Researcher: The target is a plasmid stabilization protein from Actinomycetes, possibly a single domain of it: MLWTVVWEERALSGLRRSRLTDPKGARACVAATRELGGEPKPESAFALGGSGYYRLAVGDWRVLYLVEDDTVYILNVGRTA

The starting antibody Fv, numbered sequentially along each chain, is: VH: QVQLQQSGAELVRPGTSVKISCKASGYSLSYYILGWVKQRPGHGLEWIGDINAGNGKGNYNEKFKGKATLTADTSSSTAYMQLSSLTSEDSAVYFCATPKIRSEYWGQGTTLTVSS VL: DIQMTQSSSSFSVSLGDRTTITCKASEDIDGFLAWFQQKPGNAPRLLISGASRLRTGVPSRFSGSGSGKDYTLSITSLQTEDVATYYCQQRKKIPRTFGGGTKLEIK

Here is the predicted structure of the unmutated complex.
């Protein structure tokens, strides 16, 4: 099965805000979110309860996303450092 | 809000090609998925395919490979569907659509008439 | 391809009645089903996804249920604005496929 990956505006704003500091990490983050379309619940993702919300770690980046039906919504993106 | 504005109605001859546009109002398409749907009079809905506007990669219904070509131009926030080798079977209304969280936005539709 | 069958192409209902529309998939679609409403001259409107998840702005008189191959859309207390054609769509496999539609009319 193939999930559609959709970026929400808050996530895009988070990406734009931090990518100047770490452009290589930003590209890796975008690539990792794209892979969620084939596997929305990878072992590297941490489930945030039972509601379909997840957090994905990509180096120093964190991606908050929601898996709902056939769609993955990228809700927020930021760096821990 | 995202709004999708499609190009106007087309009246074309068989054997030609047409390009239908779908413009996102005021927002970048770079991270949007644009789907395309065909609706013939008296027939139901057919999914043609979708395109990731950010990388240009698409998924096609095998039925429409060779007939439809999906592209996107993020600088103009516009997705395109080209239909080639037109026949009367291509006469239909064509819709573009994009998902958003807990919703979905659709263009207004583009009527294509293929007539001698 | 997964075939989607809506056994009724049209039927008449009275205002205020409860109505159900059925949709059958040719194979198990695991709840990856959407319902659309379409009025003449307009684009389809997504009502329900995931078989039962009501989308933003859709009145609560709409509900969806089902599993496996068999799905239903229910409308309680039918209103005049609910006169439309309703389509199911499976979203489990590519190509995504629609049912043939069910047109509701007022008696």
């Amino acid at each position: 099965m193939l999930w559609t990956v959709v970026w929400e505006e808050r996530a895009l704003s988070g990406l734009r805000r931090s990518r100047l500091t770490d452009p290589k990490g930003a590209r890796a983050c975008v690539a990792a979110t794209r892979e969620l379309g084939g596997e929305p619940k990878p072992e590297s993702a941490f489930a945030l309860g039972g509601s379909g919300y997840y957090r994905l770690a990509v180096g120093d980046w964190r991606v908050l996303y929601l898996v709902e039906d056939d769609t993955v919504y990228i809700l927020n993106v930021g760096r821990t450092a | 809000q995202v709004q999708l504005q499609q190009s106007g109605a087309e009246l074309v001859r068989p054997g030609t090609s047409v390009k239908i546009s779908c413009k996102a109002s005021g927002y970048s398409l770079s991270y949007y998925i644009l789907g395309w749907v065909k609706q013939r009079p008296g027939h139901g809905l057919e999914w043609i395919g979708d395109i990731n506007a950010g990388n240009g990669k698409g998924n096609y219904n095998e039925k429409f490979k060779g007939k439809a070509t999906l592209t996107a131009d993020t600088s103009s926030s516009t997705a395109y569907m080209q239909l080639s080798s037109l026949t009367s079977e291509d006469s239909a209304v064509y819709f573009c659509a994009t998902p958003k969280i807990r919703s979905e936005y659709w263009g207004q539709g583009t009527t294509l008439t293929v007539s001698s | 391809d997964i075939q989607m069958t809506q056994s009724s192409s049209s039927f008449s209902v009275s205002l205020g009645d409860r109505t159900t529309i059925t949709c059958k998939a040719s194979e198990d679609i695991d709840g990856f089903l959407a319902w659309f409403q379409q009025k003449p001259g307009n684009a389809p409107r997504l009502l329900i996804s995931g078989a039962s998840r009501l989308r933003t702005g859709v009145p609560s008189r709409f509900s969806g249920s089902g599993s496996g191959k068999d799905y239903t859309l229910s409308i309680t207390s039918l209103q005049t604005e609910d006169v439309a054609t309703y389509y199911c769509q499976q979203r489990k496999k590519i190509p995504r496929t629609f049912g043939g539609g069910t047109k509701l009319e007022i008696k």

Modeller: All structures and binding effects here are computed predictions, not experimental measurements.

Researcher: What happens with heavy-chain lysine 100 to threonine and isoleucine 101 to proline, both in CDR-H3?

Modeller: The pair is expected to reduce affinity sharply, and no reliable pose emerges. In the parent sequence, heavy-chain Lys100 forms a salt bridge with target Glu8 and a backbone hydrogen bond to target Tyr73. Heavy-chain Ile101 packs against both and hydrogen-bonds to Glu8 through its backbone. Proline has no amide hydrogen and restricts the loop, which could be the problem, but this variant cannot separate the edits.

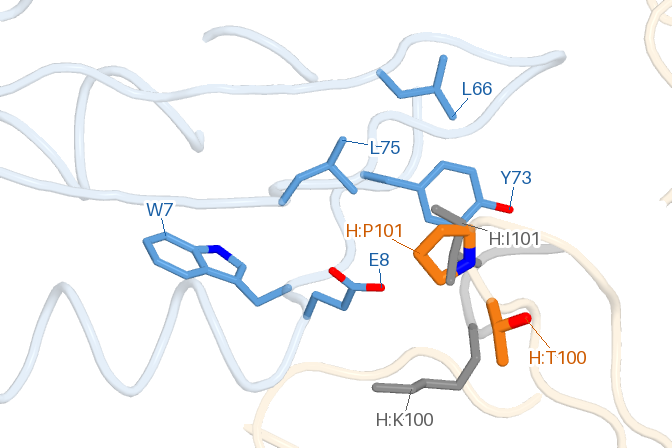
Heavy-chain lysine 100 to threonine and isoleucine 101 to proline near target Glu8 and Tyr73, with old side chains gray, new ones orange and target residues blue. In every panel, a dashed line is a polar contact in that particular model; a bond that most other predictions lack is treated as absent in the text.

Researcher: And light-chain serine 49 to aspartate with arginine 53 to tryptophan?

Modeller: A large reduction in affinity is expected, with the placement left uncertain. Light-chain Ser49, a framework residue, hydrogen-bonds to target Asp69, while Arg53 in CDR-L2 forms salt bridges with target Glu68 and Asp69. Removing a positive charge and adding a negative one probably suits this acidic loop poorly.

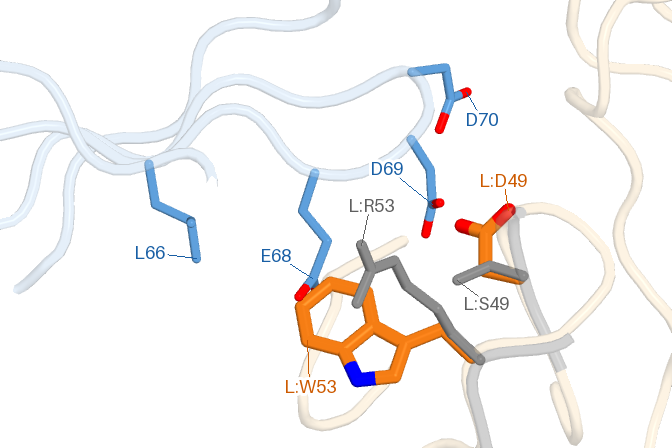
Light-chain serine 49 to aspartate and arginine 53 to tryptophan, overlaid on the parent pose near target Glu68 and Asp69.

Researcher: What about heavy-chain arginine 102 to glycine?

Modeller: This edit is expected to enhance affinity, and the variant becomes the parent sequence. The CDR-H3 arginine had a salt bridge with target Glu68, whereas glycine only grazes target Glu68 and Tyr73. Light-chain Arg53 gains packing against target Asp69. Light-chain arginines already pair with Glu68, so one more may have brought more crowding than benefit.

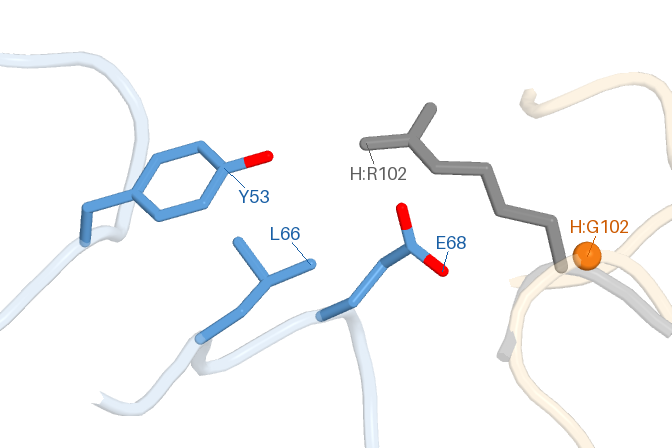
Heavy-chain arginine 102 to glycine near target Leu66 and Glu68.

Researcher: How about heavy-chain isoleucine 33 to leucine and isoleucine 101 to asparagine, plus light-chain arginine 55 to asparagine?

Modeller: Together they are expected to reduce affinity greatly, and the model cannot settle on a complex. Heavy-chain Ile33 rests on target Thr4, and heavy-chain Ile101 on target Glu8, Leu66 and Tyr73. Light-chain Arg55 pairs with target Glu68 and Asp69. The asparagines replace a hydrophobic contact and a charge, and either loss could matter.

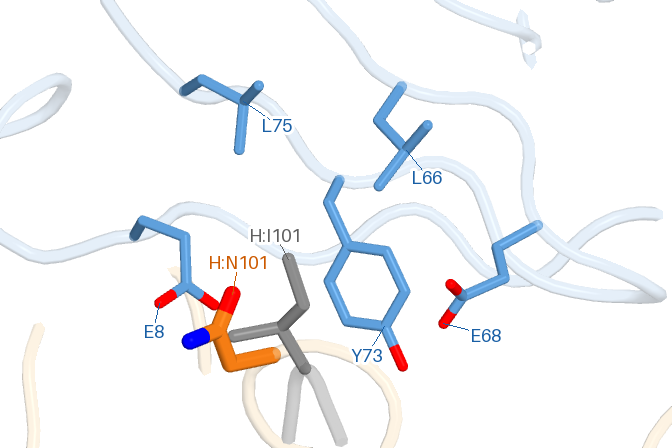
Heavy-chain isoleucine 101 to asparagine, overlaid on the parent pose near target Glu8, Leu66 and Tyr73.

Researcher: What of heavy-chain tyrosine 31 to alanine and asparagine 59 to valine, with light-chain serine 49 to threonine?

Modeller: Expected affinity falls steeply, and there is no dependable pose to inspect. Heavy-chain Tyr31 in CDR-H1 lies against target Trp7, Leu12, Leu15 and Val30, while heavy-chain Asn59 just brushes target Leu2. Alanine removes the ring, and threonine adds a methyl group where light-chain Ser49 bonds to target Asp69. The responsible edit remains unclear.

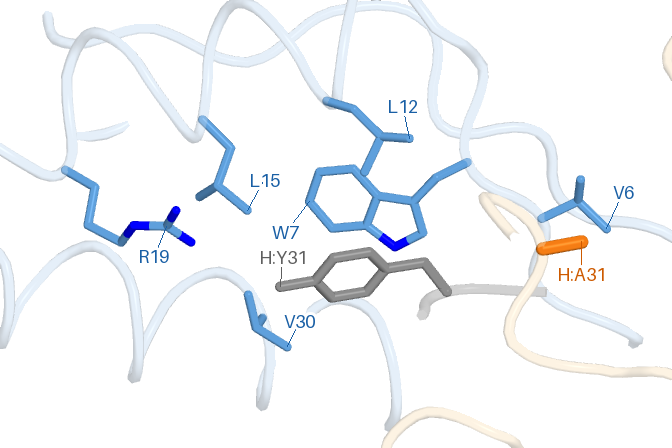
Heavy-chain tyrosine 31 to alanine, overlaid on the parent pose near target Trp7, Leu12, Leu15 and Val30.

Researcher: And heavy-chain tyrosine 32 to lysine with light-chain lysine 92 to arginine?

Modeller: These are expected to enhance affinity, so both enter the parent sequence. Heavy-chain Lys32 keeps the tyrosine's hydrogen bond to the backbone of target Trp7, packs on that residue and adds a salt bridge with target Glu9. Nearby, heavy-chain Tyr31 gains a backbone-to-backbone bond with Trp7, and heavy-chain Ser30 packs on target Leu12. Light-chain Arg92 contacts target Met1 as lysine did. The new contacts cluster in CDR-H1, though neither edit is tested alone.

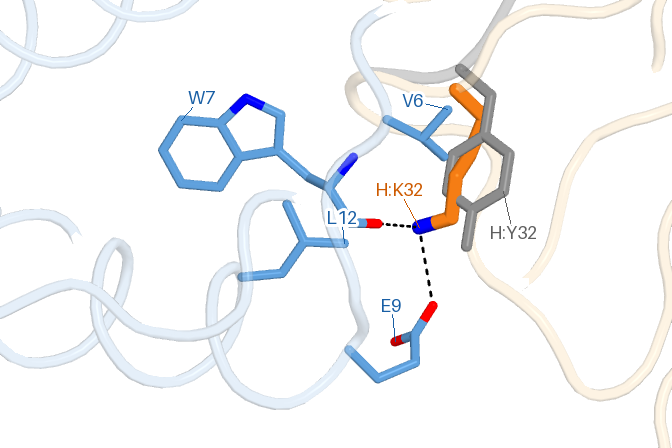
Heavy-chain tyrosine 32 to lysine beside target Trp7 and Glu9.

Researcher: What about three heavy-chain edits: tyrosine 31 to glycine, isoleucine 33 to valine and asparagine 55 to aspartate?

Modeller: The set is expected to enhance affinity and is carried forward. Heavy-chain Gly31 gives up the ring's packing but retains the backbone bond with target Trp7. Heavy-chain Val33 touches target Val6 as well as Thr4, and heavy-chain Asp55 in CDR-H2 turns packing against target Arg34 into a salt bridge. Heavy-chain Pro99 loses its contact with target Val6, and light-chain Arg96 its hydrogen bond to target Thr4. Smaller side chains may seat the loop better, and the charge pair may help too.

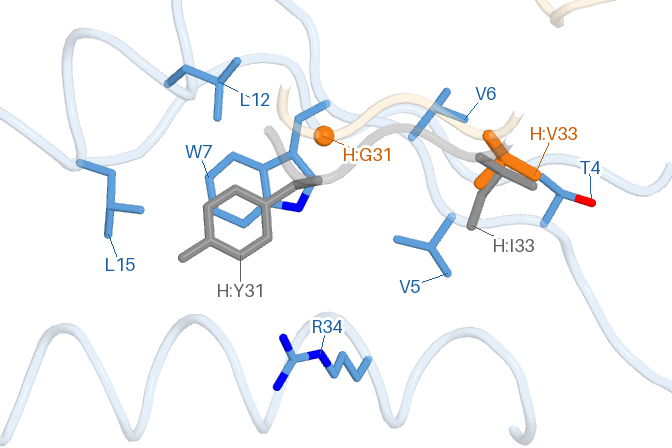
Heavy-chain tyrosine 31 to glycine and isoleucine 33 to valine near target Thr4, Val6 and Trp7.

Researcher: What follows from light-chain glycine 50 to aspartate, arginine 53 to proline and arginine 96 to tyrosine?

Modeller: They are expected to reduce affinity drastically, leaving the binding arrangement unresolved. Light-chain Gly50 sits at the edge of target Asp69, which pairs with light-chain Arg53. Light-chain Arg96 lightly touches target Leu2, Thr4 and Asp70. Two positive charges disappear and a negative one arrives, plausibly spoiling the match to the acidic loop. Proline could also distort CDR-L2.

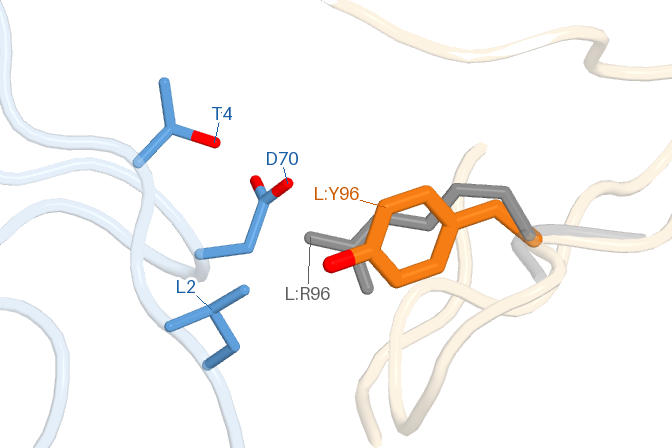
Light-chain arginine 96 to tyrosine, overlaid on the parent pose near target Leu2, Thr4 and Asp70.

Researcher: And heavy-chain serine 28 to alanine and glycine 31 to threonine, with light-chain arginine 91 to glutamine?

Modeller: This combination is also expected to reduce affinity severely, with no trustworthy pose. Heavy-chain Ser28 scarcely meets target Glu9, but light-chain Arg91 in CDR-L3 packs on target Asp70 and forms a salt bridge that neutral glutamine cannot. A branched threonine might also disturb the backbone bond from heavy-chain Gly31 to target Trp7.

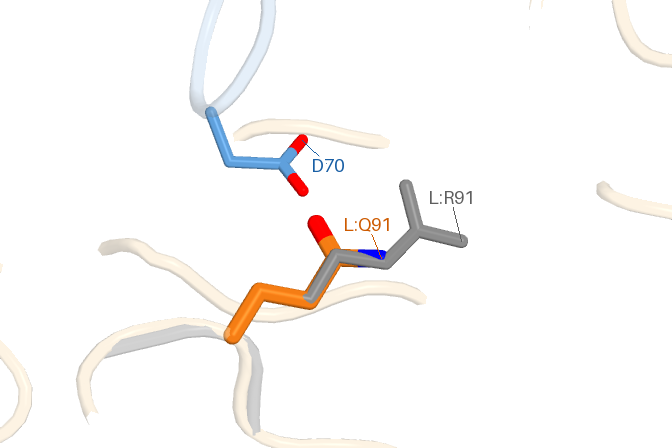
Light-chain arginine 91 to glutamine, overlaid on the parent pose beside target Asp70.

Researcher: What does light-chain arginine 55 to glutamine do alone?

Modeller: It is expected to reduce affinity. The salt bridges with target Glu68 and Asp69 vanish, and glutamine finds no lasting contact. Light-chain Ser49 and Arg53 also lose hold of Asp69, although light-chain Arg91 picks up a salt bridge to it. Arg55 therefore seems to position its neighbours as well as supply charge.

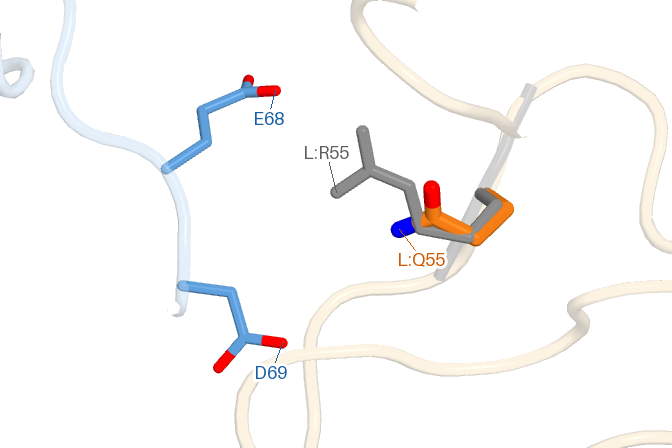
Light-chain arginine 55 to glutamine near target Glu68 and Asp69.

Researcher: How about heavy-chain serine 28 to valine and isoleucine 101 to leucine, with light-chain glycine 50 to arginine?

Modeller: Affinity is expected to drop substantially. Heavy-chain Val28 gains packing on target Glu9, but heavy-chain Leu101 keeps only target Tyr73, losing Glu8. Light-chain Arg50 hardly reaches target Asp69. Light-chain Ser49 and Arg53 let go of that aspartate, while light-chain Arg91 pairs with it. Extra positive charge apparently offers no guarantee here, and its bulk may displace existing contacts.

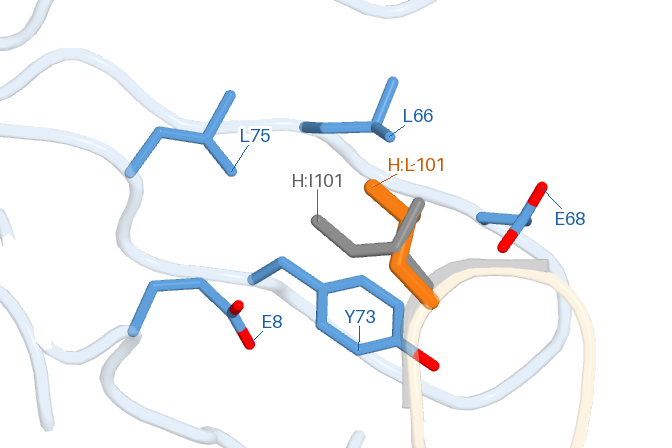
Heavy-chain isoleucine 101 to leucine near target Glu8 and Tyr73.

Researcher: And light-chain serine 49 to aspartate with arginine 96 to phenylalanine?

Modeller: A major reduction in affinity is expected, and the model finds no convincing fit. Aspartate would put a negative charge where light-chain Ser49 hydrogen-bonds to target Asp69, and phenylalanine removes a positive one near target Asp70. Both variants containing light-chain Asp49 fare badly, which fits repulsion, although each carries another edit.

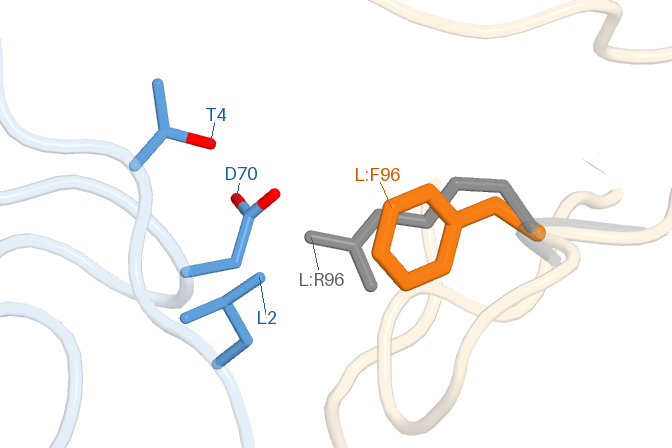
Light-chain arginine 96 to phenylalanine, overlaid on the parent pose near target Leu2, Thr4 and Asp70.

Researcher: What about heavy-chain aspartate 55 to lysine?

Modeller: This single edit is expected to reduce affinity strongly, and the pose becomes uncertain. The aspartate forms a salt bridge with target Arg34, so lysine probably replaces attraction with repulsion. Neutral asparagine supported a pose earlier, suggesting that the positive charge matters more than the missing bridge.

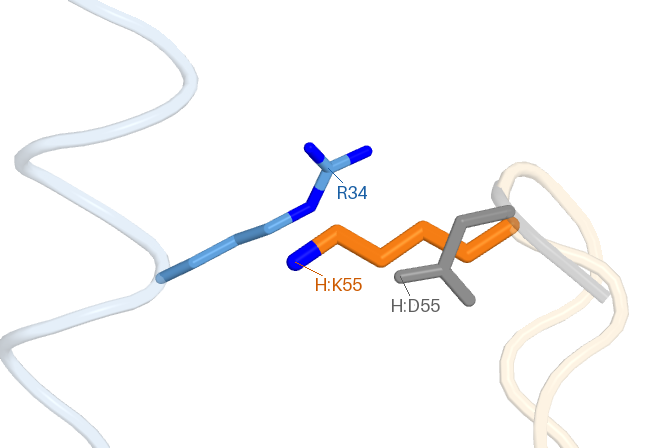
Heavy-chain aspartate 55 to lysine, overlaid on the parent pose beside target Arg34.

Researcher: What happens with heavy-chain serine 30 to alanine and leucine 34 to valine, plus light-chain arginine 53 to lysine?

Modeller: The variant is expected to enhance affinity and becomes the parent sequence. Heavy-chain Ala30 skims target Trp7 and Leu12 as serine did, and heavy-chain position 34 has no persistent target contact either way. Light-chain Lys53 stays positive but trades arginine's packing and salt bridge for a faint touch on target Asp69, while light-chain Arg55 gains packing on target Glu68. These contacts do not readily explain the gain.

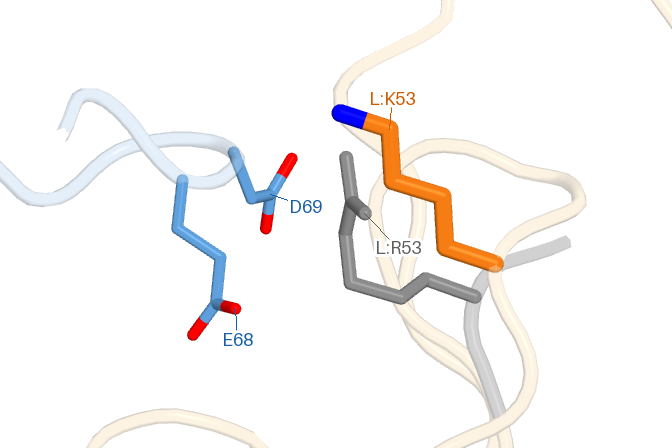
Light-chain arginine 53 to lysine near target Glu68 and Asp69.

Researcher: And heavy-chain glycine 31 to tyrosine, restoring the starting residue?

Modeller: That is expected to reduce affinity. The backbone bond with target Trp7 remains and the ring packs on target Trp7 and Leu12, but light-chain Phe32 loses contact with target Trp3. Accommodating the ring may shift the antibody, so added local packing need not improve the whole interface.

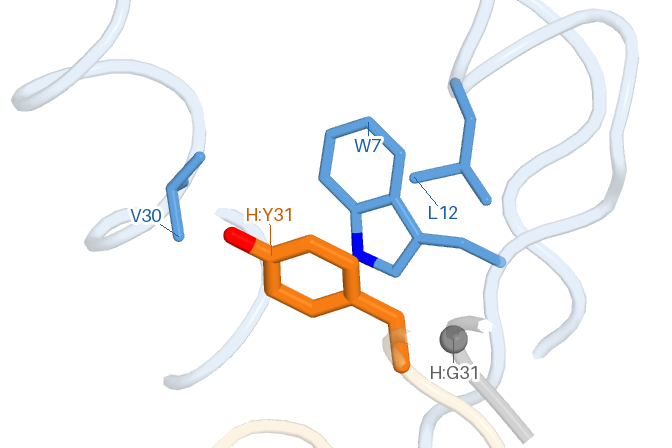
Heavy-chain glycine 31 to tyrosine near target Trp7 and Leu12.

Researcher: What about heavy-chain lysine 100 to threonine by itself?

Modeller: Affinity is expected to stay about the same, and the parent sequence keeps lysine. The hydrogen bond to target Tyr73 uses the backbone, so threonine preserves it. Heavy-chain Pro99 loses packing on Tyr73, and light-chain Arg55 on target Glu68, at no evident cost. This points toward proline as the trouble in the first variant, though the lysine then also had a salt bridge.

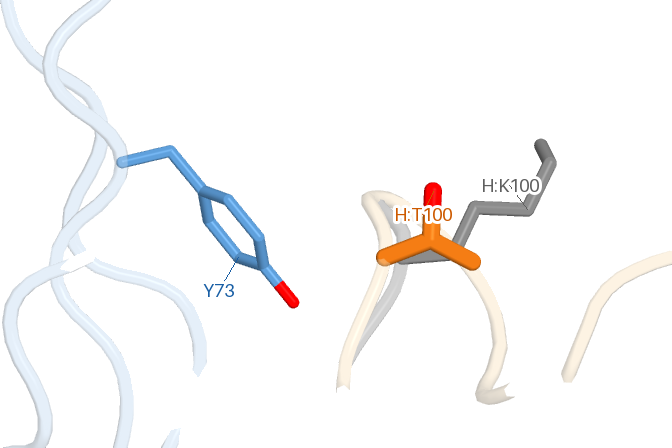
Heavy-chain lysine 100 to threonine beside target Tyr73.

Researcher: And heavy-chain glycine 31 to serine and serine 103 to glycine, with light-chain phenylalanine 32 to tyrosine?

Modeller: These are expected to reduce affinity markedly. Heavy-chain Ser31 keeps the backbone bond and adds packing on target Trp7, while heavy-chain position 103 remains marginal to target Tyr73. Heavy-chain Pro99 gains contact with target Thr71. In CDR-L1, light-chain Tyr32 holds target Met1 and Asp69 but loses Trp3 and Asp70. Its hydroxyl may fit poorly, though the other edits could contribute.

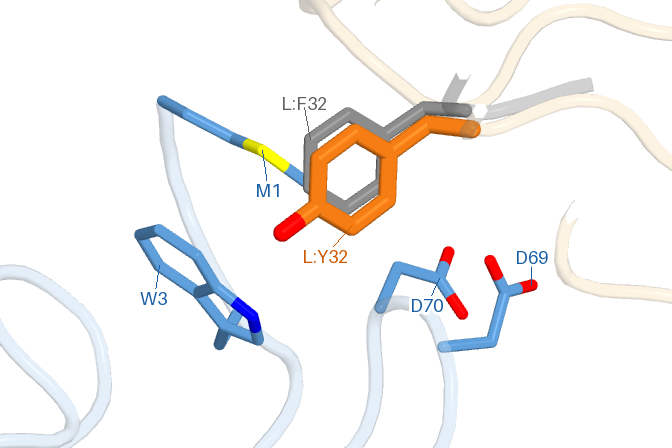
Light-chain phenylalanine 32 to tyrosine among target Met1, Trp3, Asp69 and Asp70.

Researcher: Which design comes out best overall?

Modeller: The current parent sequence, which has a confidently modelled interface and is expected to enhance affinity greatly over the start: VH: QVQLQQSGAELVRPGTSVKISCKASGYSLAGKVVGWVKQRPGHGLEWIGDINAGDGKGNYNEKFKGKATLTADTSSSTAYMQLSSLTSEDSAVYFCATPKIGSEYWGQGTTLTVSS VL: DIQMTQSSSSFSVSLGDRTTITCKASEDIDGFLAWFQQKPGNAPRLLISGASKLRTGVPSRFSGSGSGKDYTLSITSLQTEDVATYYCQQRRKIPRTFGGGTKLEIK

It carries heavy-chain Ala30, Gly31, Lys32, Val33, Val34, Asp55 and Gly102, with light-chain Lys53 and Arg92.

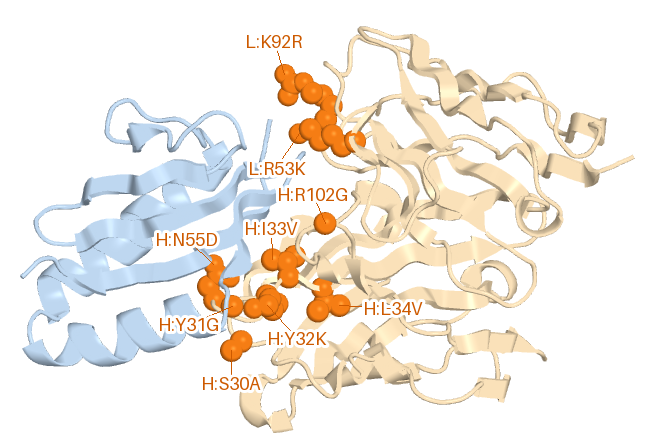
The whole final complex, with the target pale blue, the antibody pale orange and side chains that differ from the start as orange spheres.

Researcher: So what does this target want from a binder?

Modeller: The predictions favor a compact CDR-H1 along the target's first strand. Heavy-chain Gly31 and Lys32 hydrogen-bond to the backbone of target Trp7, and Val33 covers target Thr4 and Val6. In CDR-H3, they favor isoleucine at heavy-chain 101 against target Glu8, Leu66 and Tyr73, flanked by backbone bonds from position 100 to Tyr73 and Gly102 to target Glu68. Either lysine or threonine serves at 100.

For the target's acidic Glu68, Asp69 and Asp70, they favor light-chain arginines at 55, 91 and 96, with small residues at 49 and 50. Light-chain Phe32 spans that loop and target Met1 and Trp3. Arg55 has the most direct support, since the others change only in combinations.

The predictions disfavor negative charge facing the acidic loop, arginine at heavy-chain 102, tyrosine at heavy-chain 31 in the later designs, and lysine at heavy-chain 55, even though the salt bridge from there to target Arg34 is absent from the final model.